A nanobody against a Succinivibrionaceae anti-sigma factor antagonist

An arginine stands out at this site on the anti-sigma factor antagonist from Succinivibrionaceae, set on a helix beside leucines, a phenylalanine and an isoleucine. All structures and binding outcomes here come from computed predictions of the interface, not from measurement.

Target sequence, possibly one domain of the protein: MQVTTSKLENKTLFAIDGRIDATTAPQLENTMLGKTQEASEAVLVDFSNVEYISSAGLRTMLKLAKLCNSKKLALRLFGLKPNVLEVFKVSGFSGIIKINADLNEALSSL

Starting nanobody: QVQLVESGGGSVQAGGSLRLSCAASGTISSIYAMGWFRQAPGKEREGVAALNTRTGSTYYADSVKGRFTVSLDNAKNTVYLQMNSLKPEDTALYYCAAGRPWLPDPGWEDYVNYWGQGTQVTVSA

Predicted structure:
Amino acid sequence: MQVTTSKLENKTLFAIDGRIDATTAPQLENTMLGKTQEASEAVLVDFSNVEYISSAGLRTMLKLAKLCNSKKLALRLFGLKPNVLEVFKVSGFSGIIKINADLNEALSSL
Amino acid sequence: QVQLVESGGGSVQAGGSLRLSCAASGTISSIYAMGWFRQAPGKEREGVAALNTRTGSTYYADSVKGRFTVSLDNAKNTVYLQMNSLKPEDTALYYCAAGRPWLPDPGWEDYVNYWGQGTQVTVSA
């Protein structure tokens, strides 16, 4: 699992590649929470190369959502594959974290 | 807002059974997790059992596996905790809990959005 951090204007973009499970979630958490401390306006998370997410991954995303809320940052996830999106839906995460189809929709929702 | 109303607590001898009920009302369409926590005197509150209200997936604490069963009646929006083979160590204040997201792990308490008032369970030797 790899995570890439980049800037898009005043927004922070994380691109995740691979599996988000109990063994990979700590690295993802450290990177995203650390970089989000320096973020402004919005945090965008690209899920287009995410193949799998476990409960550990869902917890990591919830921690990110809580941090963004406390810093008054918008948070958008996008590009979720159908199997990953279904995990978010049945666990109720789609009702508490905003998910868009792609980057353009995520940016338009801001 | 979601309101949680517990019932079914009481006193019982070791080896006995009790069934706790928790009726949920209000904006319950946003609730994906319901379950039970307990707090014994001098101890931290601990998760006992929980379920995903959509899939029926369950979580149980190791100390209650095989003895307790959590279930949901969707028509009544009521979660139950059937407690069998009760031990004095099960004596505690039992809280109904509900959360918007479902996370099947002990850290679920951090994501509970609504708590009941609690119902006392006392198990005598």
């Amino acid at each position: 699992m790899q995570v890439t951090t980049s800037k898009l204007e005043n927004k922070t973009l994380f691109a995740i590649d691979g599996r988000i499970d109990a063994t990979t979630a700590p690295q993802l958490e450290n990177t995203m929470l650390g970089k989000t401390q320096e973020a402004s306006e919005a945090v965008l998370v690209d899920f287009s190369n995410v193949e799998y997410i476990s409960s550990a991954g869902l917890r990591t995303m919830l921690k990110l959502a809580k941090l963004c809320n406390s810093k008054k940052l918008a948070l958008r996830l996008f590009g979720l594959k159908p199997n990953v999106l279904e995990v978010f839906k049945v666990s109720g995460f789609s009702g508490i974290i905003k998910i868009n189809a792609d980057l353009n929709e995520a940016l338009s929702s801001l | 807002q979601v309101q949680l109303v517990e019932s079914g607590g009481g006193s019982v001898q070791a080896g006995g059974s009790l069934r706790l009920s928790c009726a949920a009302s209000g904006t319950i369409s946003s609730i994906y997790a319901m379950g039970w926590f307990r707090q014994a005197p001098g101890k931290e509150r601990e998760g006992v059992a929980a379920l995903n209200t959509r899939t029926g997936s369950t979580y149980y604490a190791d100390s209650v596996k095989g003895r307790f069963t959590v279930s949901l009646d969707n028509a009544k929006n009521t979660v139950y905790l059937q407690m069998n083979s009760l031990k004095p160590e099960d004596t505690a204040l039992y809280y109904c809990a509900a959360g918007r997201p479902w996370l099947p792990d002990p850290g679920w308490e951090d994501y509970v959005n609504y708590w009941g008032q609690g119902t006392q369970v006392t198990v005598s030797a």

Numbering is sequential along each chain, not by an antibody scheme. The site is helical apart from target G92, which lies in a loop. The nanobody's CDR1 and CDR2 meet it around V90, while CDR3 reaches across F93 and L58 to the arginine, R59. Every substitution is in the nanobody, and each mutant is compared with the template, the best design so far.

1. Per the model, binding after L103->G drops sharply. In the template, this CDR3 leucine rests against target L58 and F93; the mutant has no reliable docked position. Glycine probably leaves that hydrophobic patch uncovered and loosens the loop.

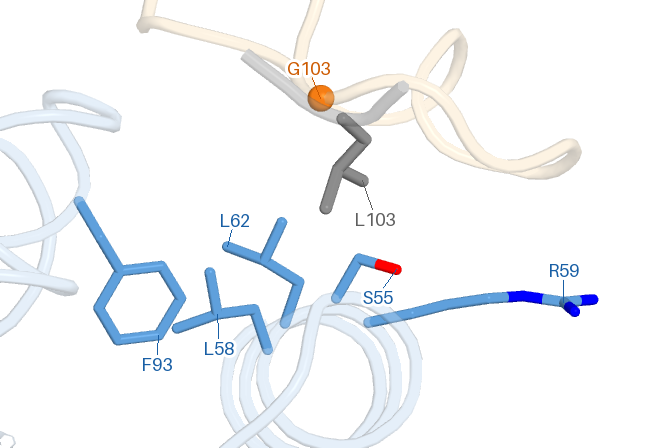
L103->G near target L58 and F93, with the old side chain gray, the new residue orange and target residues blue. Dashes in these pictures mark polar contacts in a single prediction; only those that persist from model to model count as bonds in the text.

2. The T55->D mutant is predicted to perform worse than the template. The CDR2 threonine lies against target V90, whereas aspartate only grazes V90 and S91, perhaps because a charge suits the valine poorly. The nanobody shifts: its Y32 leaves V90, and N52 and W102 lose their hydrogen bonds. New contacts from its Y59 and L103 to target R59, and from W108 to target L62, do not compensate.

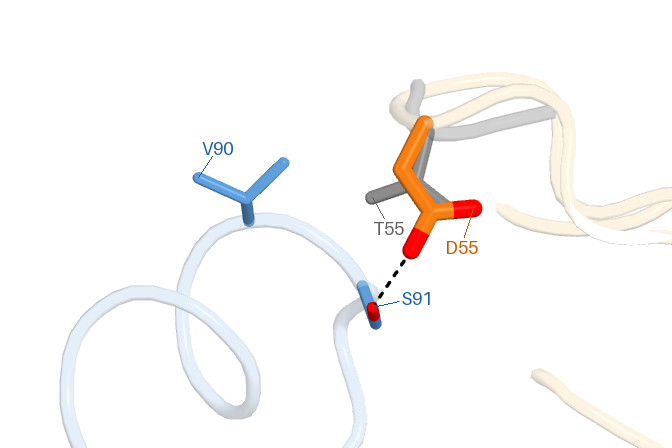
T55->D near target V90 and S91, with the old binder laid onto the new pose.

3. When P104->A is introduced, predicted binding is greatly weakened. The CDR3 proline touches target S55, and with alanine the model cannot place the nanobody with confidence. Proline restricts the backbone, so its value may lie in shaping the loop.

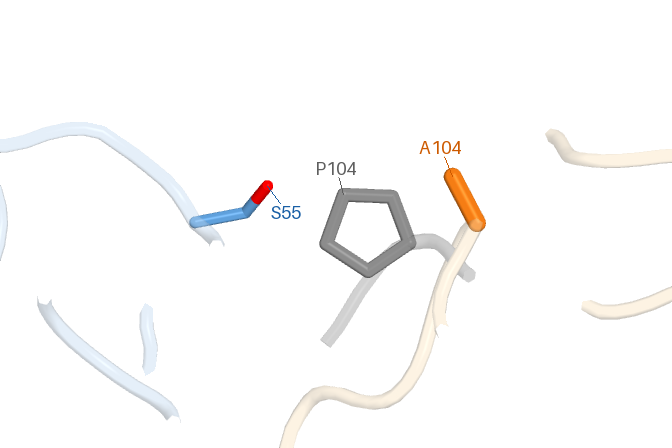
P104->A near target S55, overlaid on the template's pose.

4. Modelled binding after P104->N falls steeply. Asparagine could in principle hydrogen-bond to target S55, but no dependable complex emerges. Losing the proline ring may explain both this result and the alanine one.

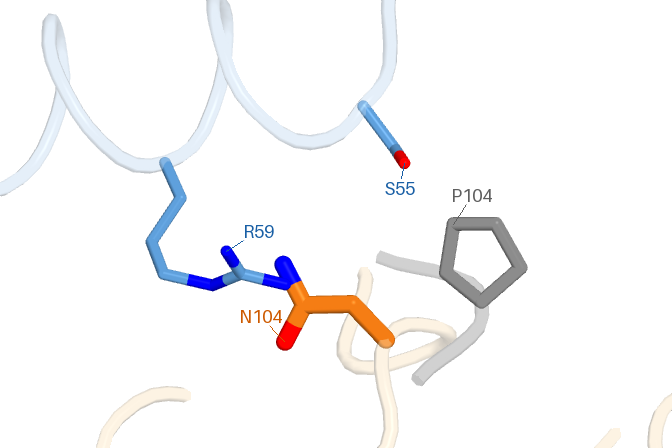
P104->N near target S55 and R59, overlaid on the template's pose.

5. The N52->R mutant is expected to bind far worse than the template. This CDR2 asparagine hydrogen-bonds to the backbone of target V90, and with arginine the docking becomes uncertain. Arginine can donate hydrogen bonds too, but is probably too long to make this one.

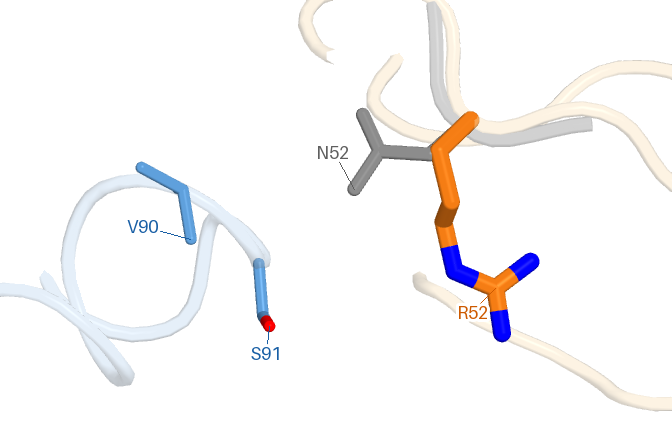
N52->R near target V90 and S91, overlaid on the template's pose.

6. With Y111->R, computed binding is much weaker. The CDR3 tyrosine leans on target R59 and L62, while the mutant finds no convincing placement. A positive charge is plausibly unwelcome so near target R59 and K66.

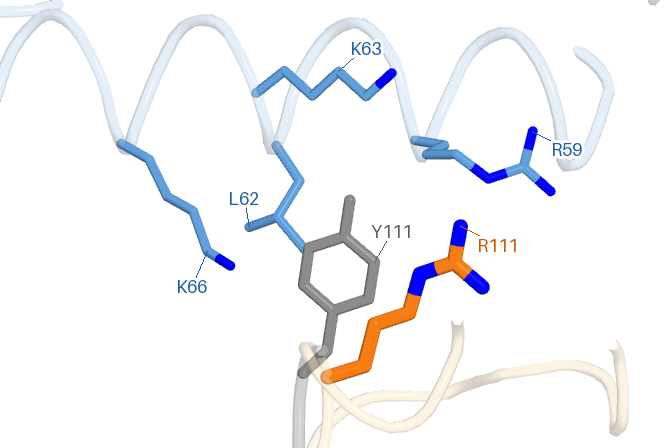
Y111->R near target R59, L62, K63 and K66, overlaid on the template's pose.

7. Per the model, L103->P sends binding sharply downward. Leucine's contacts with target L58 and F93 give way to an unresolved binding mode. Proline is nonpolar, but likely lacks the reach and may distort CDR3.

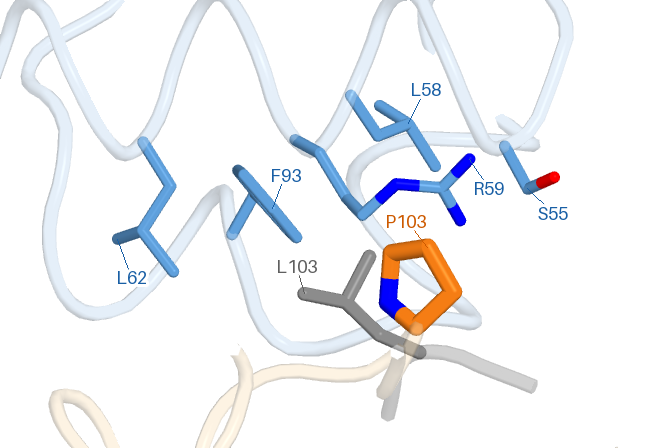
L103->P near target L58 and F93.

8. The P101->I mutant is predicted to outperform the template. Isoleucine keeps this CDR3 position's contacts with target F93 and I96 and adds L62 and G92, while nanobody L103 now also meets target S55. The larger, branched side chain appears to fill the hydrophobic surface more completely. I101 joins the template.

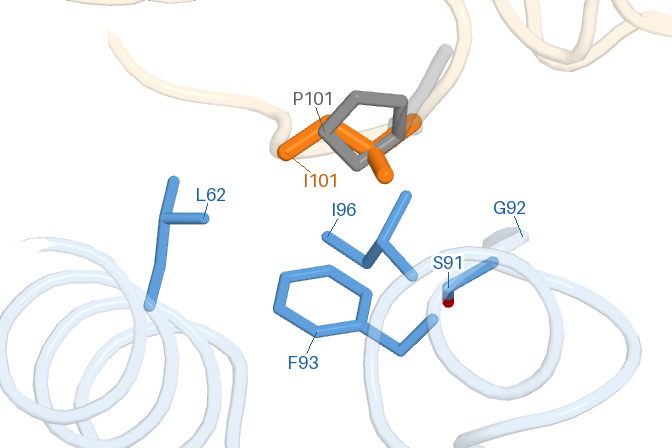
P101->I near target L62, G92, F93 and I96.

9. When L103->Y is introduced, modelled binding weakens severely. Leucine in the current template touches target S55, L58, R59 and F93; tyrosine retains only R59. The rigid ring seems unable to settle where leucine fits, so extra bulk brings less contact.

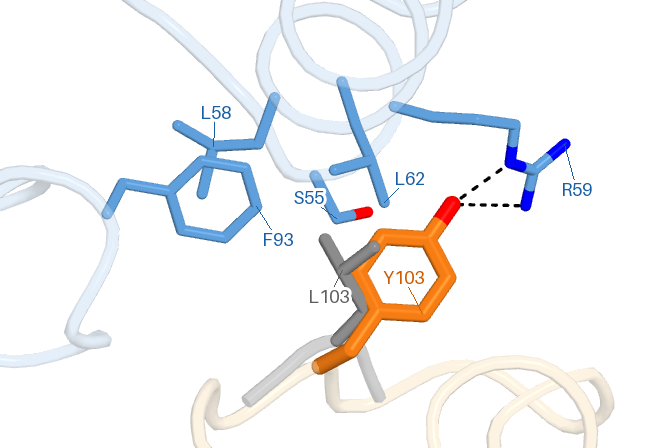
L103->Y near target S55, L58, R59 and F93.

10. Predicted binding after G107->E moves neither up nor down to any clear degree. Neither residue makes a lasting target contact from this CDR3 position, so the added negative charge finds no steady partner in target R59. The template keeps glycine.

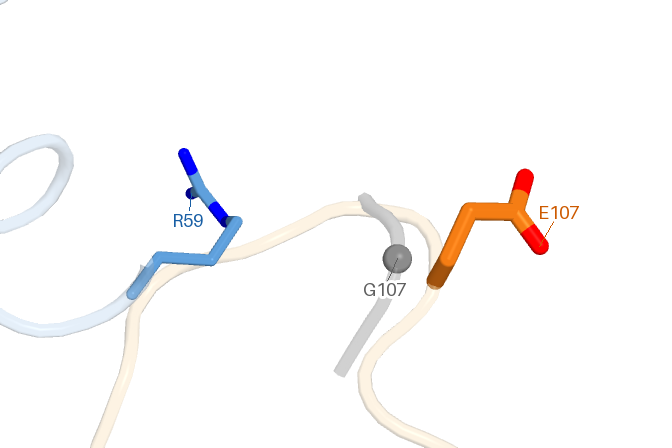
G107->E near target R59.

11. The D105->R mutant performs far worse than the template in the prediction. The CDR3 aspartate forms a salt bridge with target R59, and reversing its charge leaves no trustworthy complex. Attraction has presumably become repulsion.

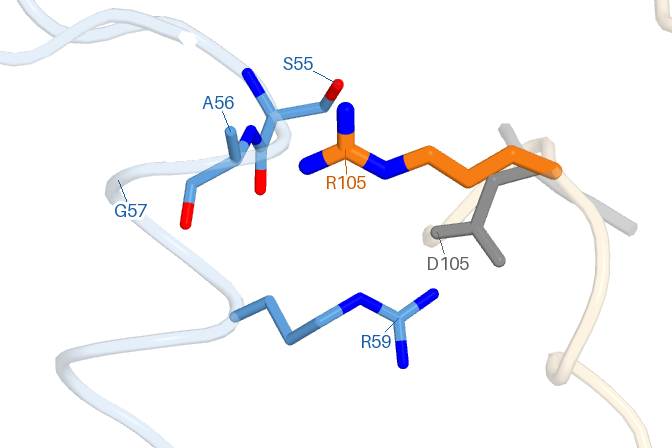
D105->R near target S55 and R59, overlaid on the template's pose.

12. With W102->R, expected binding is greatly reduced. This CDR3 tryptophan makes a backbone-to-backbone hydrogen bond with target S91; the mutant cannot be docked reliably. Arginine has the same backbone atoms, so that bond alone does not explain the loss. The indole ring may help hold the loop in position.

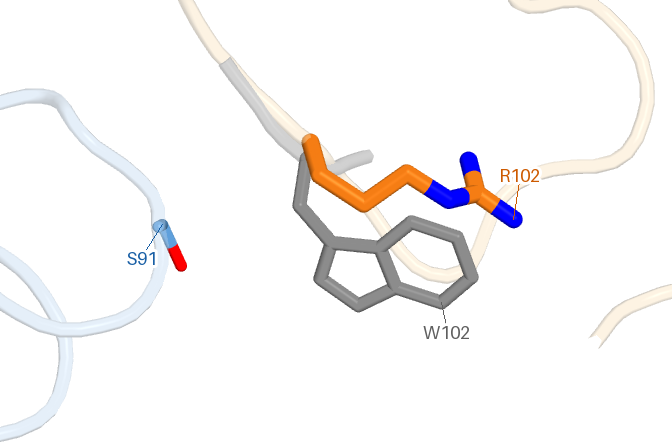
W102->R near target S91.

13. Per the model, binding after L103->M declines. Methionine preserves contact with target R59 and F93 but gives up S55 and L58. The penalty is milder than with glycine, proline or tyrosine, suggesting that a flexible hydrophobic chain partly stands in for leucine's branched shape.

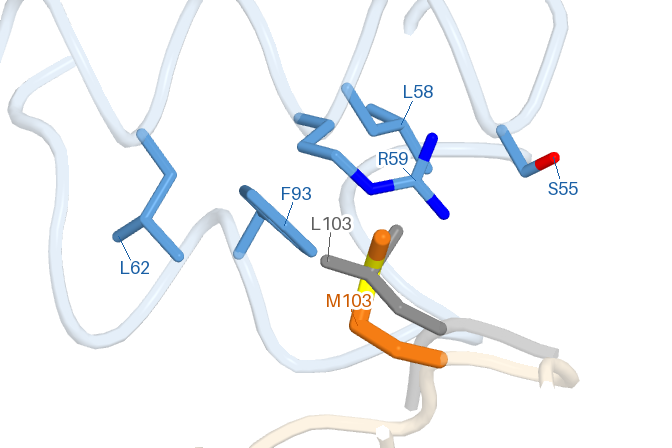
L103->M near target S55, L58, R59 and F93.

14. The N52->I mutant is predicted to bind much worse than the template. Isoleucine's side chain cannot replace the hydrogen bond to the target's V90 backbone, and no credible arrangement results. Together with the arginine mutant, this suggests a need for both polarity and short reach.

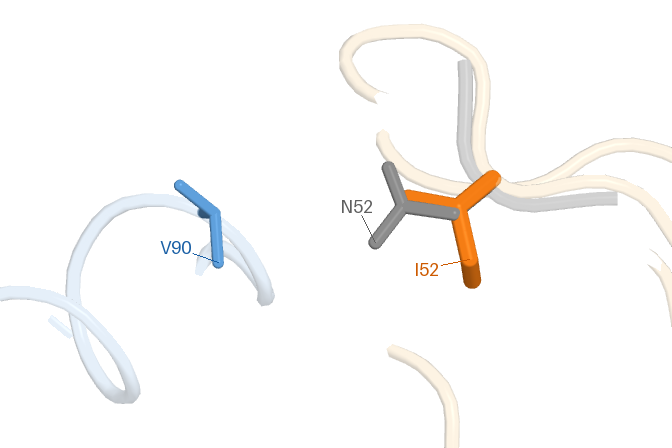
N52->I near target V90, overlaid on the template's pose.

15. When Y111->I is introduced, computed binding improves. Tyrosine in this template sits against target L62, whereas isoleucine only brushes L62 and R59. Meanwhile nanobody D110 gains a salt bridge to target R59. The benefit may be indirect, with a smaller, uncharged neighbour letting that pair form. I111 is carried forward alongside I101.

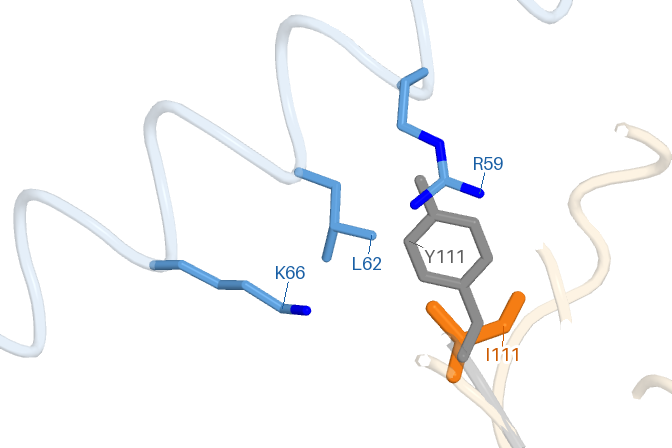
Y111->I near target R59, L62 and K66.

16. Modelled binding after I101->G drops heavily. Isoleucine covers target L62, G92, F93 and I96, while glycine merely skims S91, G92, F93 and I96. Nanobody I111 gains contact with L62, but L103 loses target S55 and the D110 salt bridge disappears. Bulk at 101 seems to support the rest of CDR3.

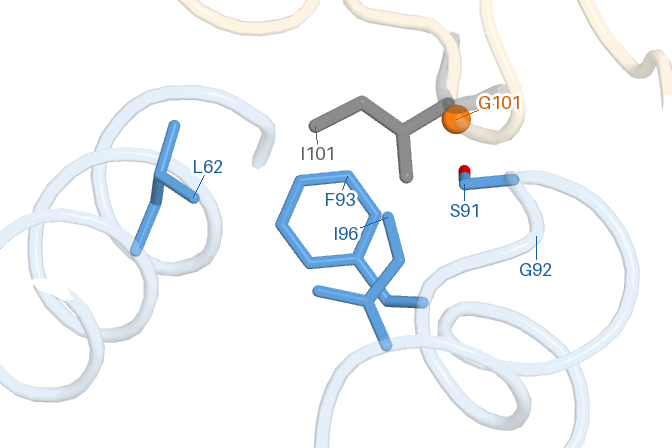
I101->G near target L62, G92, F93 and I96.

17. The Y32->K mutant is expected to perform far below the template. The CDR1 tyrosine spans target V90, S91 and G92, but lysine reaches only G92. A thin, charged chain is probably a poor replacement for the broad ring over this turn.

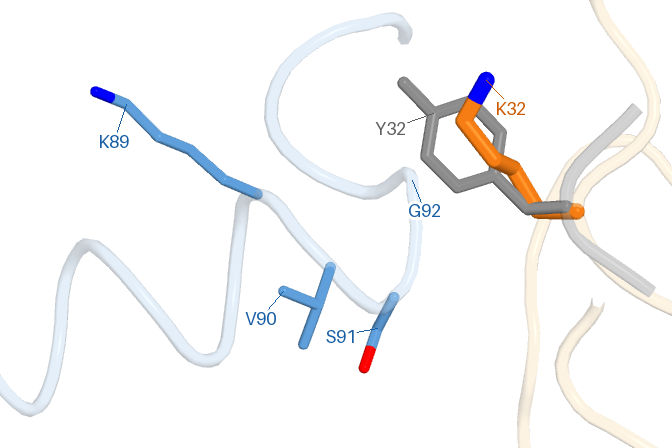
Y32->K near target V90, S91 and G92.

The best design carries P101->I and Y111->I. It is predicted to bind far better than the starting nanobody, with a confidently modelled interface.

Final sequence: QVQLVESGGGSVQAGGSLRLSCAASGTISSIYAMGWFRQAPGKEREGVAALNTRTGSTYYADSVKGRFTVSLDNAKNTVYLQMNSLKPEDTALYYCAAGRIWLPDPGWEDIVNYWGQGTQVTVSA

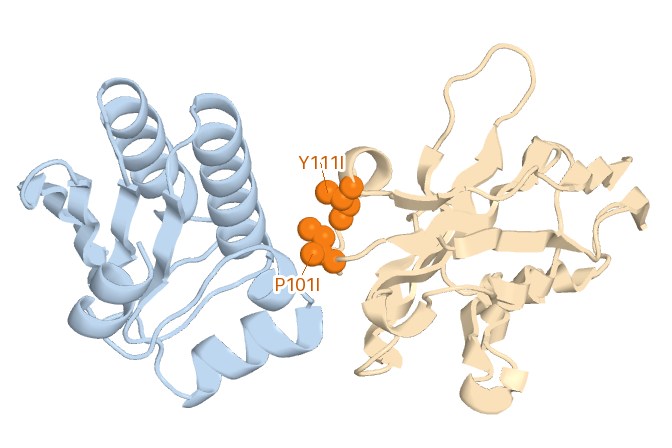
The final complex, with the target pale blue, the nanobody pale orange and the side chains that differ from the start as orange spheres.

The predictions favor a binder that covers the target's hydrophobic patch with branched aliphatic side chains: isoleucine at 101 against L62, F93 and I96, and leucine at 103 against L58 and F93. They also favor acidic partners for target R59, supplied by nanobody D105 and D110; in the final model, the backbone of nanobody G107 hydrogen-bonds to this arginine too. At 111, isoleucine is preferred to tyrosine despite making little direct contact.

Along target V90 to G92, the predictions favor keeping the nanobody's aromatic Y32 and W102, the short hydrogen-bonding N52 and the neutral T55. Nanobody P104 is also worth keeping, probably for loop shape, although it makes no notable contact in the final model. The changes to avoid are positive charge facing target R59, glycine at 101, any tested replacement for leucine at 103, and charged residues in place of those lining target V90 to G92.